Student: The target is Choline-binding protein A from Lachnospiraceae, with this sequence: MFAVVPAFASPEHAKTGNFSWVTTNNSWVAYNEQGGLATGWIKYHDNIYYLNKSGVMKTGWIKEDNNWYYLKEDSGELITNQWVDNYYLDATGKMAKIR

The starting minibinder is: QTLMEYLKDATVIGSVMSPNRINLIFRMPDGTTVTVFIEKSASGILQQFITFFKAILADPKRMAKLSKSERKALRKALRRLKQMRREDEAEKAQ

Folding the sequences together gives this model.
Amino acid sequence: MFAVVPAFASPEHAKTGNFSWVTTNNSWVAYNEQGGLATGWIKYHDNIYYLNKSGVMKTGWIKEDNNWYYLKEDSGELITNQWVDNYYLDATGKMAKIR
Amino acid sequence: QTLMEYLKDATVIGSVMSPNRINLIFRMPDGTTVTVFIEKSASGILQQFITFFKAILADPKRMAKLSKSERKALRKALRRLKQMRREDEAEKAQ
Repeated sequence: MFAVVPAFASPEHAKTGNFSWVTTNNSWVAYNEQGGLATGWIKYHDNIYYLNKSGVMKTGWIKEDNNWYYLKEDSGELITNQWVDNYYLDATGKMAKIR
Repeated sequence: QTLMEYLKDATVIGSVMSPNRINLIFRMPDGTTVTVFIEKSASGILQQFITFFKAILADPKRMAKLSKSERKALRKALRRLKQMRREDEAEKAQ
């Protein structure tokens, strides 16, 4: 069976750390304490973010491991426990309801 | 690529210090501006920048390439990084 439990697959398993941020031309990239590139789900100051394979912070709707998540357009913070348009994001950030 | 590799040829042109963060402003070789936001508690990154700036200050050839304002920015940034490291160390010792 090809099922793998990827460490980066869900916000519940976000890496916590003292991330440093770099910005140029309105994109944001995160680095860990050792100066290495941060990718996947991270937790920074009680907010969760998603960084693509190039370390770039994503905004808007993303689909990861068959779940939809929403990252605020202006900050990149994961939205939980609230409606975005007609879609409800549950406590883990998963889109769970439509109205 | 690590942050220090990314910035190896950049020139610090300013810094902004706040209670929990220091921002370093760099000019890249291509002329674009990059800002690095460093957490006070990120001791590894703080030390990497301290080491990096000290190495520039100790190298007459690298210093000769900097303008008067860039030399001032470098020394000020290094002083602020050392201050922040000291504050971080003191807070972690509590």

Tutor: Every structure and binding outcome here is a prediction from a modelled interface, not a measurement.

Student: The binder's Ile45, in helix 2, packs against the target's Glu33 and Gly35 and shares a backbone hydrogen bond with Glu33. Is the Ile45 to Phe variant a stronger binder?

Tutor: No, it's predicted to be far weaker, with no reliable placement on the target. The rigid ring may be too bulky for this loop.

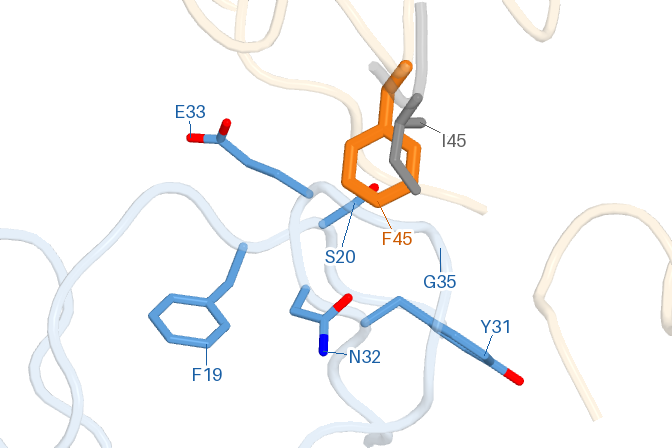
Ile45 to Phe near the target's Glu33 and Gly35, with the old side chain gray, the new one orange and target residues blue. Here and below, any dashes link polar atoms that lie close in one sampled model; the text counts only contacts that most of the models share.

Student: The binder's Thr35, in strand 3, pairs backbones with the target's Thr23, while Gln48 hydrogen-bonds to the target's Gln34 backbone. What do Thr35 to Ser and Gln48 to Thr do to the complex's strength?

Tutor: Nothing notable is predicted. Serine keeps the pairing, which needs no particular side chain. Thr48 makes no lasting contact, so the glutamine's bond seems dispensable.

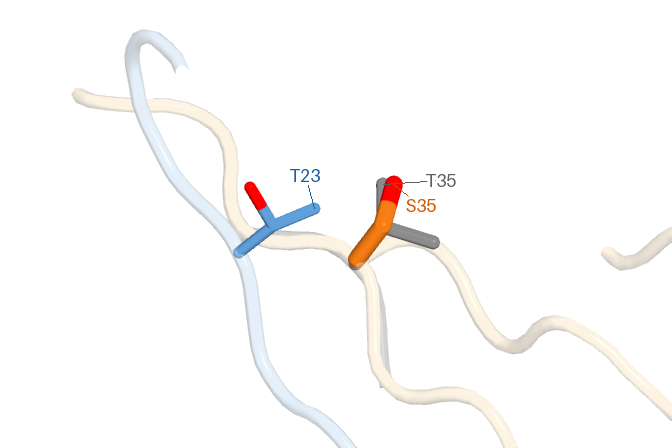
Thr35 to Ser beside the target's Thr23.

Student: Tighter or looser binding after Ile45 to Tyr with Thr33 to Tyr? That binder threonine only grazes the target's Thr23 and Thr24.

Tutor: Looser, in the model. Tyr33 stays peripheral. Tyr45 packs on the target's Ser20 and Gly35 and bonds to its Asn32 backbone, but loses Glu33. A ring may again fit poorly, though either mutation could be responsible.

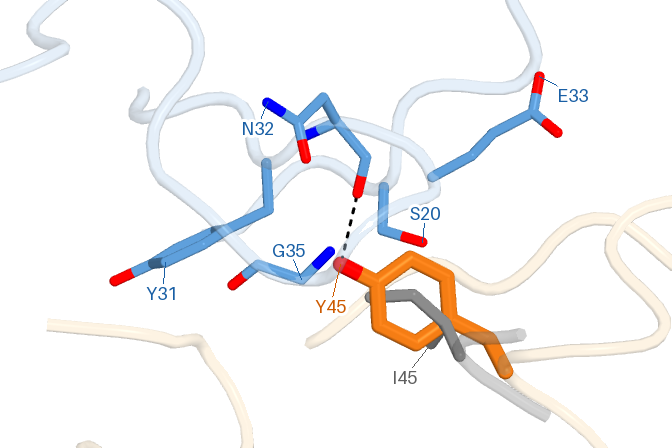
Ile45 to Tyr among the target's Ser20, Asn32, Glu33 and Gly35.

Student: Next to the binder's Thr35, Val36 rests on the target's Val22. In the model, do Thr35 to Asn and Val36 to Met tighten or loosen the complex?

Tutor: Neither; the modelled strength is about the same. The backbone pairing survives, and methionine supplies another nonpolar surface for Val22.

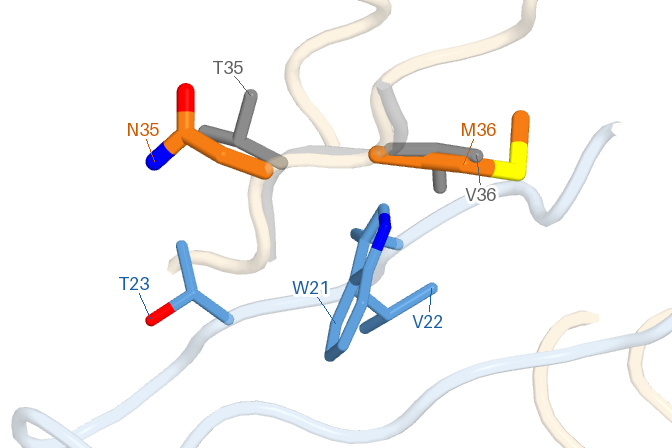
Thr35 to Asn and Val36 to Met opposite the target's Trp21, Val22 and Thr23.

Student: Gln48 to Met removes the amide that bonds to the target's Gln34. Is its effect on affinity enhancing, neutral or detrimental?

Tutor: Neutral, by prediction. Methionine lies against the target's Gln34 and Gly35, perhaps making up in packing for the lost bond.

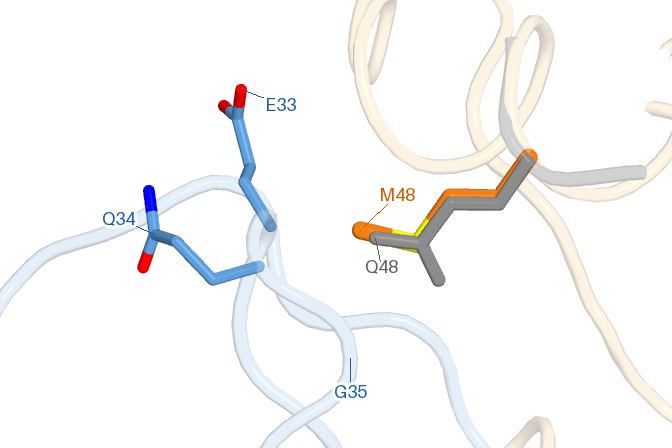
Gln48 to Met by the target's Glu33, Gln34 and Gly35.

Student: Neither the binder's Val12, in strand 1, nor Lys54, in helix 2, keeps contact with the target. Does Val12 to Phe with Lys54 to Glu give a stronger binder?

Tutor: Yes, it's predicted to be stronger, and it becomes the parent. Neither new residue engages the target, although the binder's Ser43 backbone now bonds to the target's Glu33. The effect may be indirect, and neither mutation can be singled out.

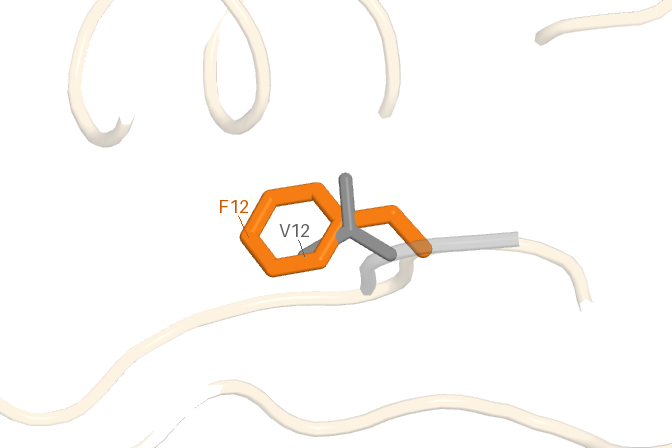
Val12 to Phe, with no target residue near enough to draw.

Student: The binder's Phe37, in strand 3, pairs backbones with the target's Trp21 and packs on Trp21, Thr23 and Trp28. What does Phe37 to Gln, together with Ile45 to Phe at the Glu33 contact, do to the complex?

Tutor: It weakens it greatly in the prediction, leaving no dependable binding arrangement. Phe45 did that alone earlier, so this says little about Gln37.

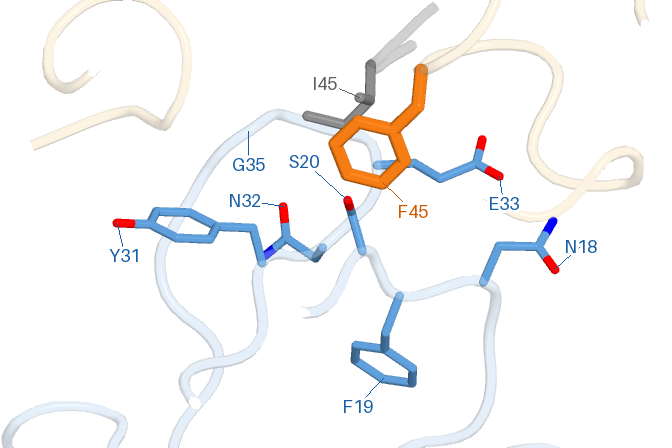
Ile45 to Phe near the target's Ser20, Glu33 and Gly35.

Student: The binder's Ile38 brushes the target's Ser20, and Glu39 hydrogen-bonds to the target's Tyr44 and His45. Tighter or looser after Ile38 to Tyr and Glu39 to Lys?

Tutor: Much looser, as modelled. Tyr38 adds little contact. Lys39 still reaches His45 but loses Tyr44, and the binder's Ser41 and Ser43 lose their bonds to the target. A carboxylate probably suits these partners better, though the tyrosine may share the blame.

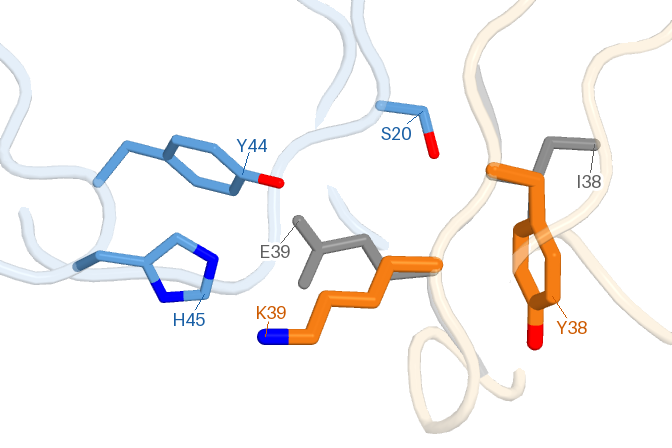
Ile38 to Tyr and Glu39 to Lys near the target's Ser20, Tyr44 and His45.

Student: Does Phe37 to Gln alone, removing the ring from the target's tryptophans, tighten or loosen the modelled complex?

Tutor: It loosens the predicted complex sharply. The backbone bond to Trp21 remains, but the packing disappears. A polar amide apparently can't replace a ring on that aromatic surface.

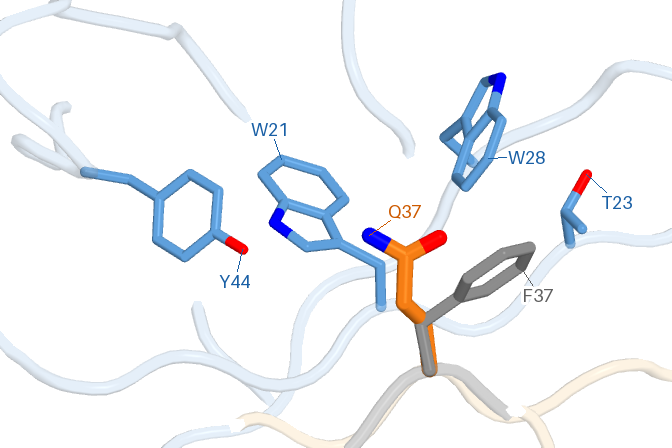
Phe37 to Gln facing the target's Trp21, Thr23 and Trp28.

Student: The binder's Thr2 skims the target's Tyr31 and Gly35, and Ile45 still sits on the target's Glu33. How would you classify Thr2 to Leu with Ile45 to Ser?

Tutor: Detrimental to predicted affinity. Leu2 remains marginal, and Ser45 trades Glu33 for a hydrogen bond to the target's Ser20. Lost nonpolar packing is a plausible cause, though it isn't isolated.

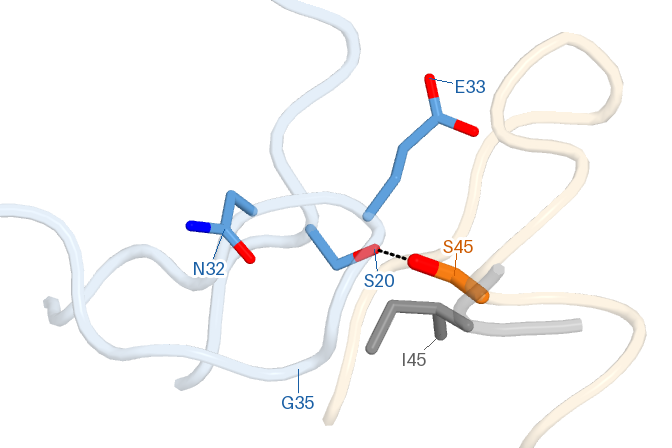
Ile45 to Ser near the target's Ser20 and Glu33.

Student: The binder's loop residue Ser41 bonds to the target's Asn18 through backbone and side chain. Is Ser41 to Thr, with Thr2 to Ser at the interface's edge, a stronger binder?

Tutor: No, it's expected to bind about as well. Ser2 stays marginal, and Thr41 preserves the bonds, presumably because it also offers a hydroxyl.

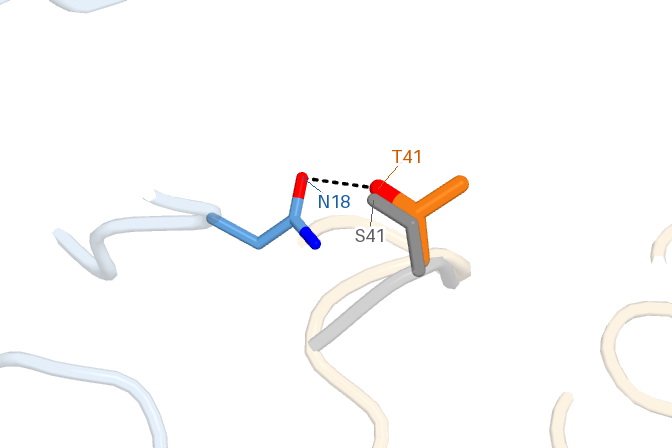
Ser41 to Thr beside the target's Asn18.

Student: The binder's Leu3, in helix 1, packs on the target's Val22 and Tyr31 and shares a backbone bond with Gly35. Lys92, in helix 4, hardly reaches the target's Asn18. What do Leu3 to His and Lys92 to Tyr do to the complex?

Tutor: They're predicted to weaken it severely, and no convincing complex emerges. I suspect polar histidine on that hydrophobic patch, but Tyr92 could contribute.

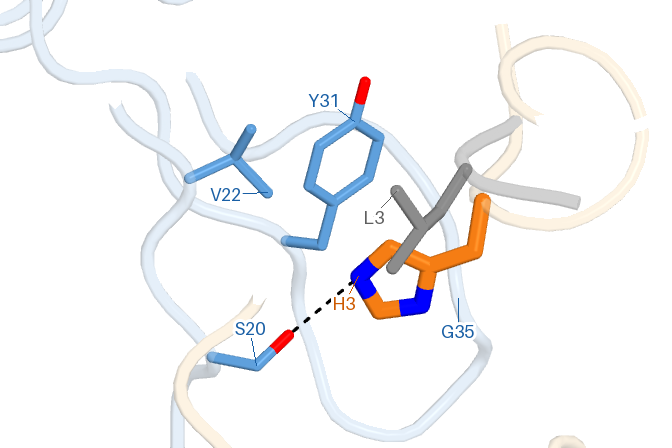
Leu3 to His near the target's Val22, Tyr31 and Gly35.

Student: The parent's Gln48 still bonds to the target's Gln34. Tighter or looser after Gln48 to Met in this background?

Tutor: Neither, really, in the prediction. Methionine again packs on the target's Gln34 and Gly35, while the binder's Ile45 loses its backbone bond. Position 48 looks tolerant.

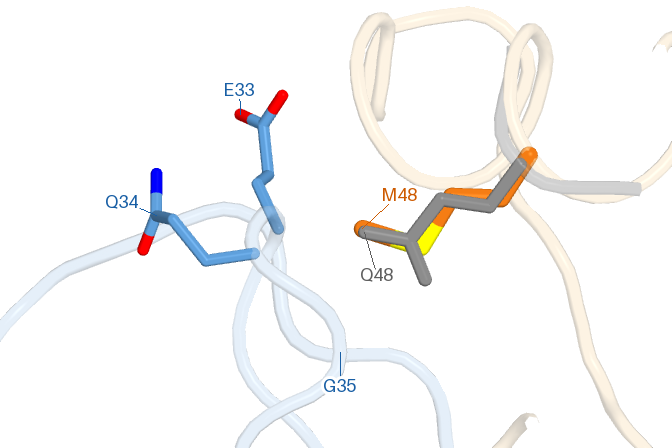
Gln48 to Met alongside the target's Gln34 and Gly35.

Student: Take Leu3 to Thr, on that hydrophobic patch, and Val34 to Ile, where the binder only skirts the target's Val22, Thr23 and Thr24. Does the modelled complex tighten or loosen?

Tutor: It loosens greatly in the model, with no trustworthy docking position. Both Leu3 replacements are more polar, suggesting the leucine matters, although each came with another mutation.

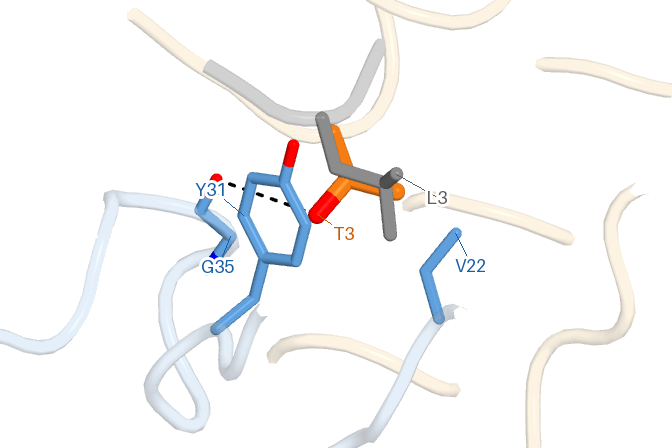
Leu3 to Thr near the target's Val22, Tyr31 and Gly35.

Student: The binder's Arg21, in strand 2, has no stable target contact. Is Arg21 to Glu enhancing, neutral or detrimental?

Tutor: Enhancing for predicted affinity, so this is the new parent. Glutamate doesn't engage the target either, and the contacts don't explain the gain.

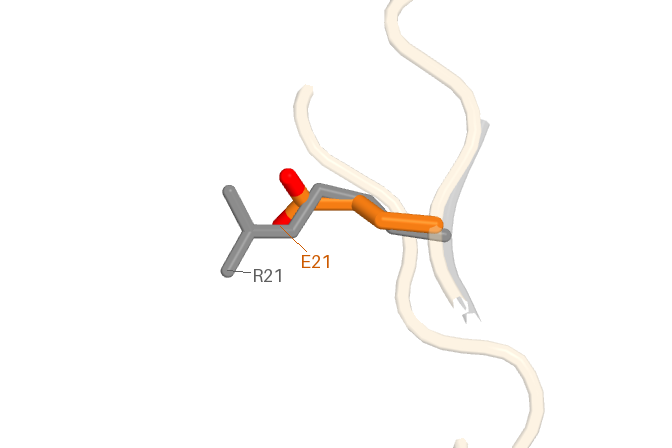
Arg21 to Glu, with no target residue close enough to show.

Student: The binder's Ala42 lightly touches the target's Asn18, Ser20 and Glu33, and Ser43 bonds to Glu33 through its backbone. Does Ala42 to Gly with Ser43 to Phe bind more strongly?

Tutor: No, it's a weaker binder in the model. Phe43 loses that bond, and the binder's Ser41 loses its side-chain bond to Asn18. Glycine's flexibility or the ring's bulk may unsettle the start of helix 2.

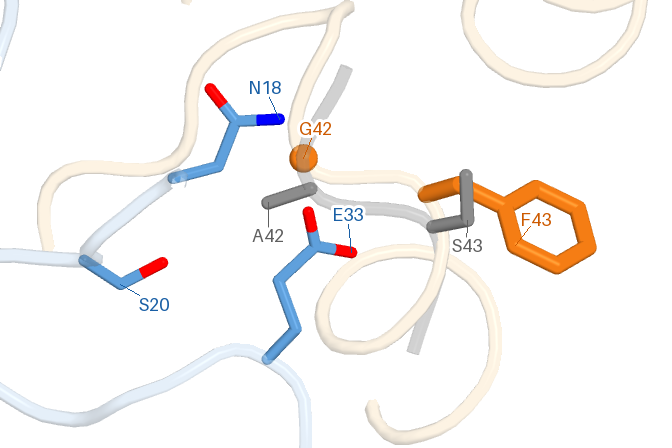
Ala42 to Gly and Ser43 to Phe near the target's Asn18, Ser20 and Glu33.

Student: What do Val36 to Thr, against the target's Val22, and Ser41 to Glu, at its Asn18, do to the complex's strength?

Tutor: They weaken it greatly, by prediction. Thr36 still packs but brings a hydroxyl to a nonpolar contact. Glu41 keeps only the backbone bond, and the binder's Gly44 loses its bond to the target's Glu33. Either mutation could be costly.

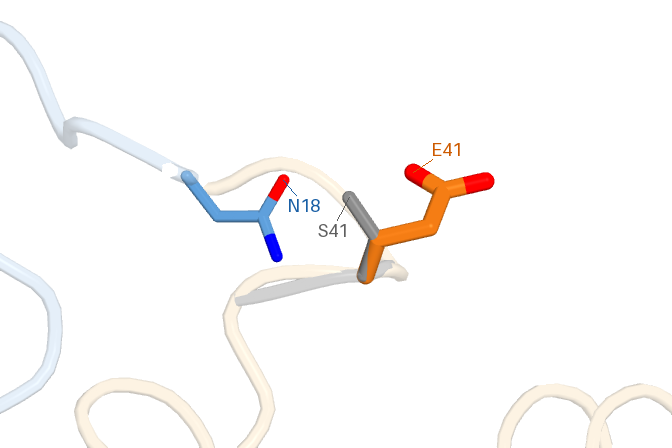
Ser41 to Glu beside the target's Asn18.

Student: Tighter or looser after Glu21 to Ser, away from the target, and Ile45 to Val, against the target's Glu33?

Tutor: Tighter, as predicted, and both are kept. Ser21 has no steady contact, while Val45 retains the packing and backbone bond with Glu33. The binder's Ala42 now packs on the target's Asn18, though Phe37 slips off Thr23 and Trp28, and Leu3 off Val22. Compact valine may fit better, but the credit can't be divided.

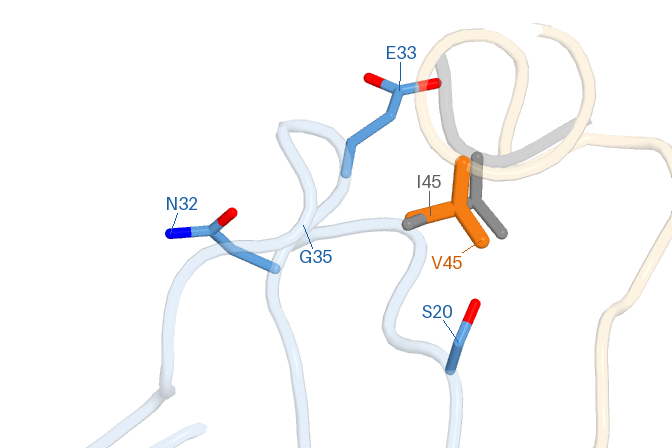
Ile45 to Val near the target's Glu33 and Gly35.

Student: Which design is best overall?

Tutor: That last one, predicted to bind far better than the start, with a confidently modelled interface. It carries Val12 to Phe, Arg21 to Ser, Ile45 to Val and Lys54 to Glu: QTLMEYLKDATFIGSVMSPNSINLIFRMPDGTTVTVFIEKSASGVLQQFITFFEAILADPKRMAKLSKSERKALRKALRRLKQMRREDEAEKAQ

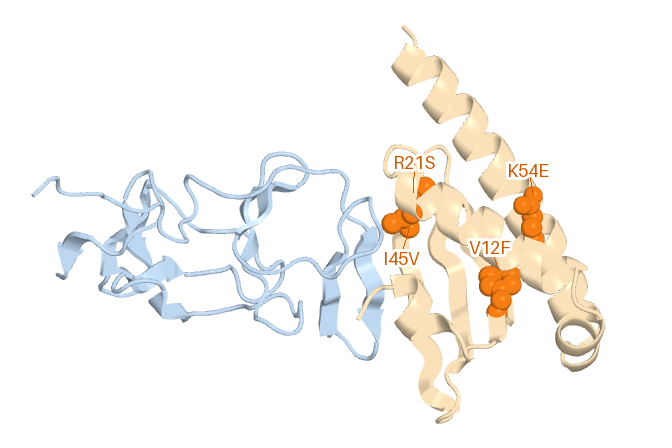
The final complex, with the target pale blue, the binder pale orange and side chains that differ from the start as orange spheres.

Student: What does this target want from a binder?

Tutor: The predictions favor a strand whose backbone pairs with the target's Trp21 and Thr23, with an aromatic ring at binder position 37 against Trp21 and a nonpolar residue at 36 against Val22. They also favor the binder's Leu3 on the target's Tyr31 and Gly35, its Glu39 by the target's Tyr44 and His45, a small hydroxyl residue at 41 for the target's Asn18, and a compact aliphatic one at 45 against the target's Glu33. Binder positions 35 and 48 are forgiving, and mutations away from the interface can help.

The clearest things to avoid are Phe45 and Gln37. On the less certain evidence of paired mutations, the predictions also disfavor polar residues at 3 and 36, Lys39, Glu41, Tyr or Ser at 45, and Gly42 with Phe43.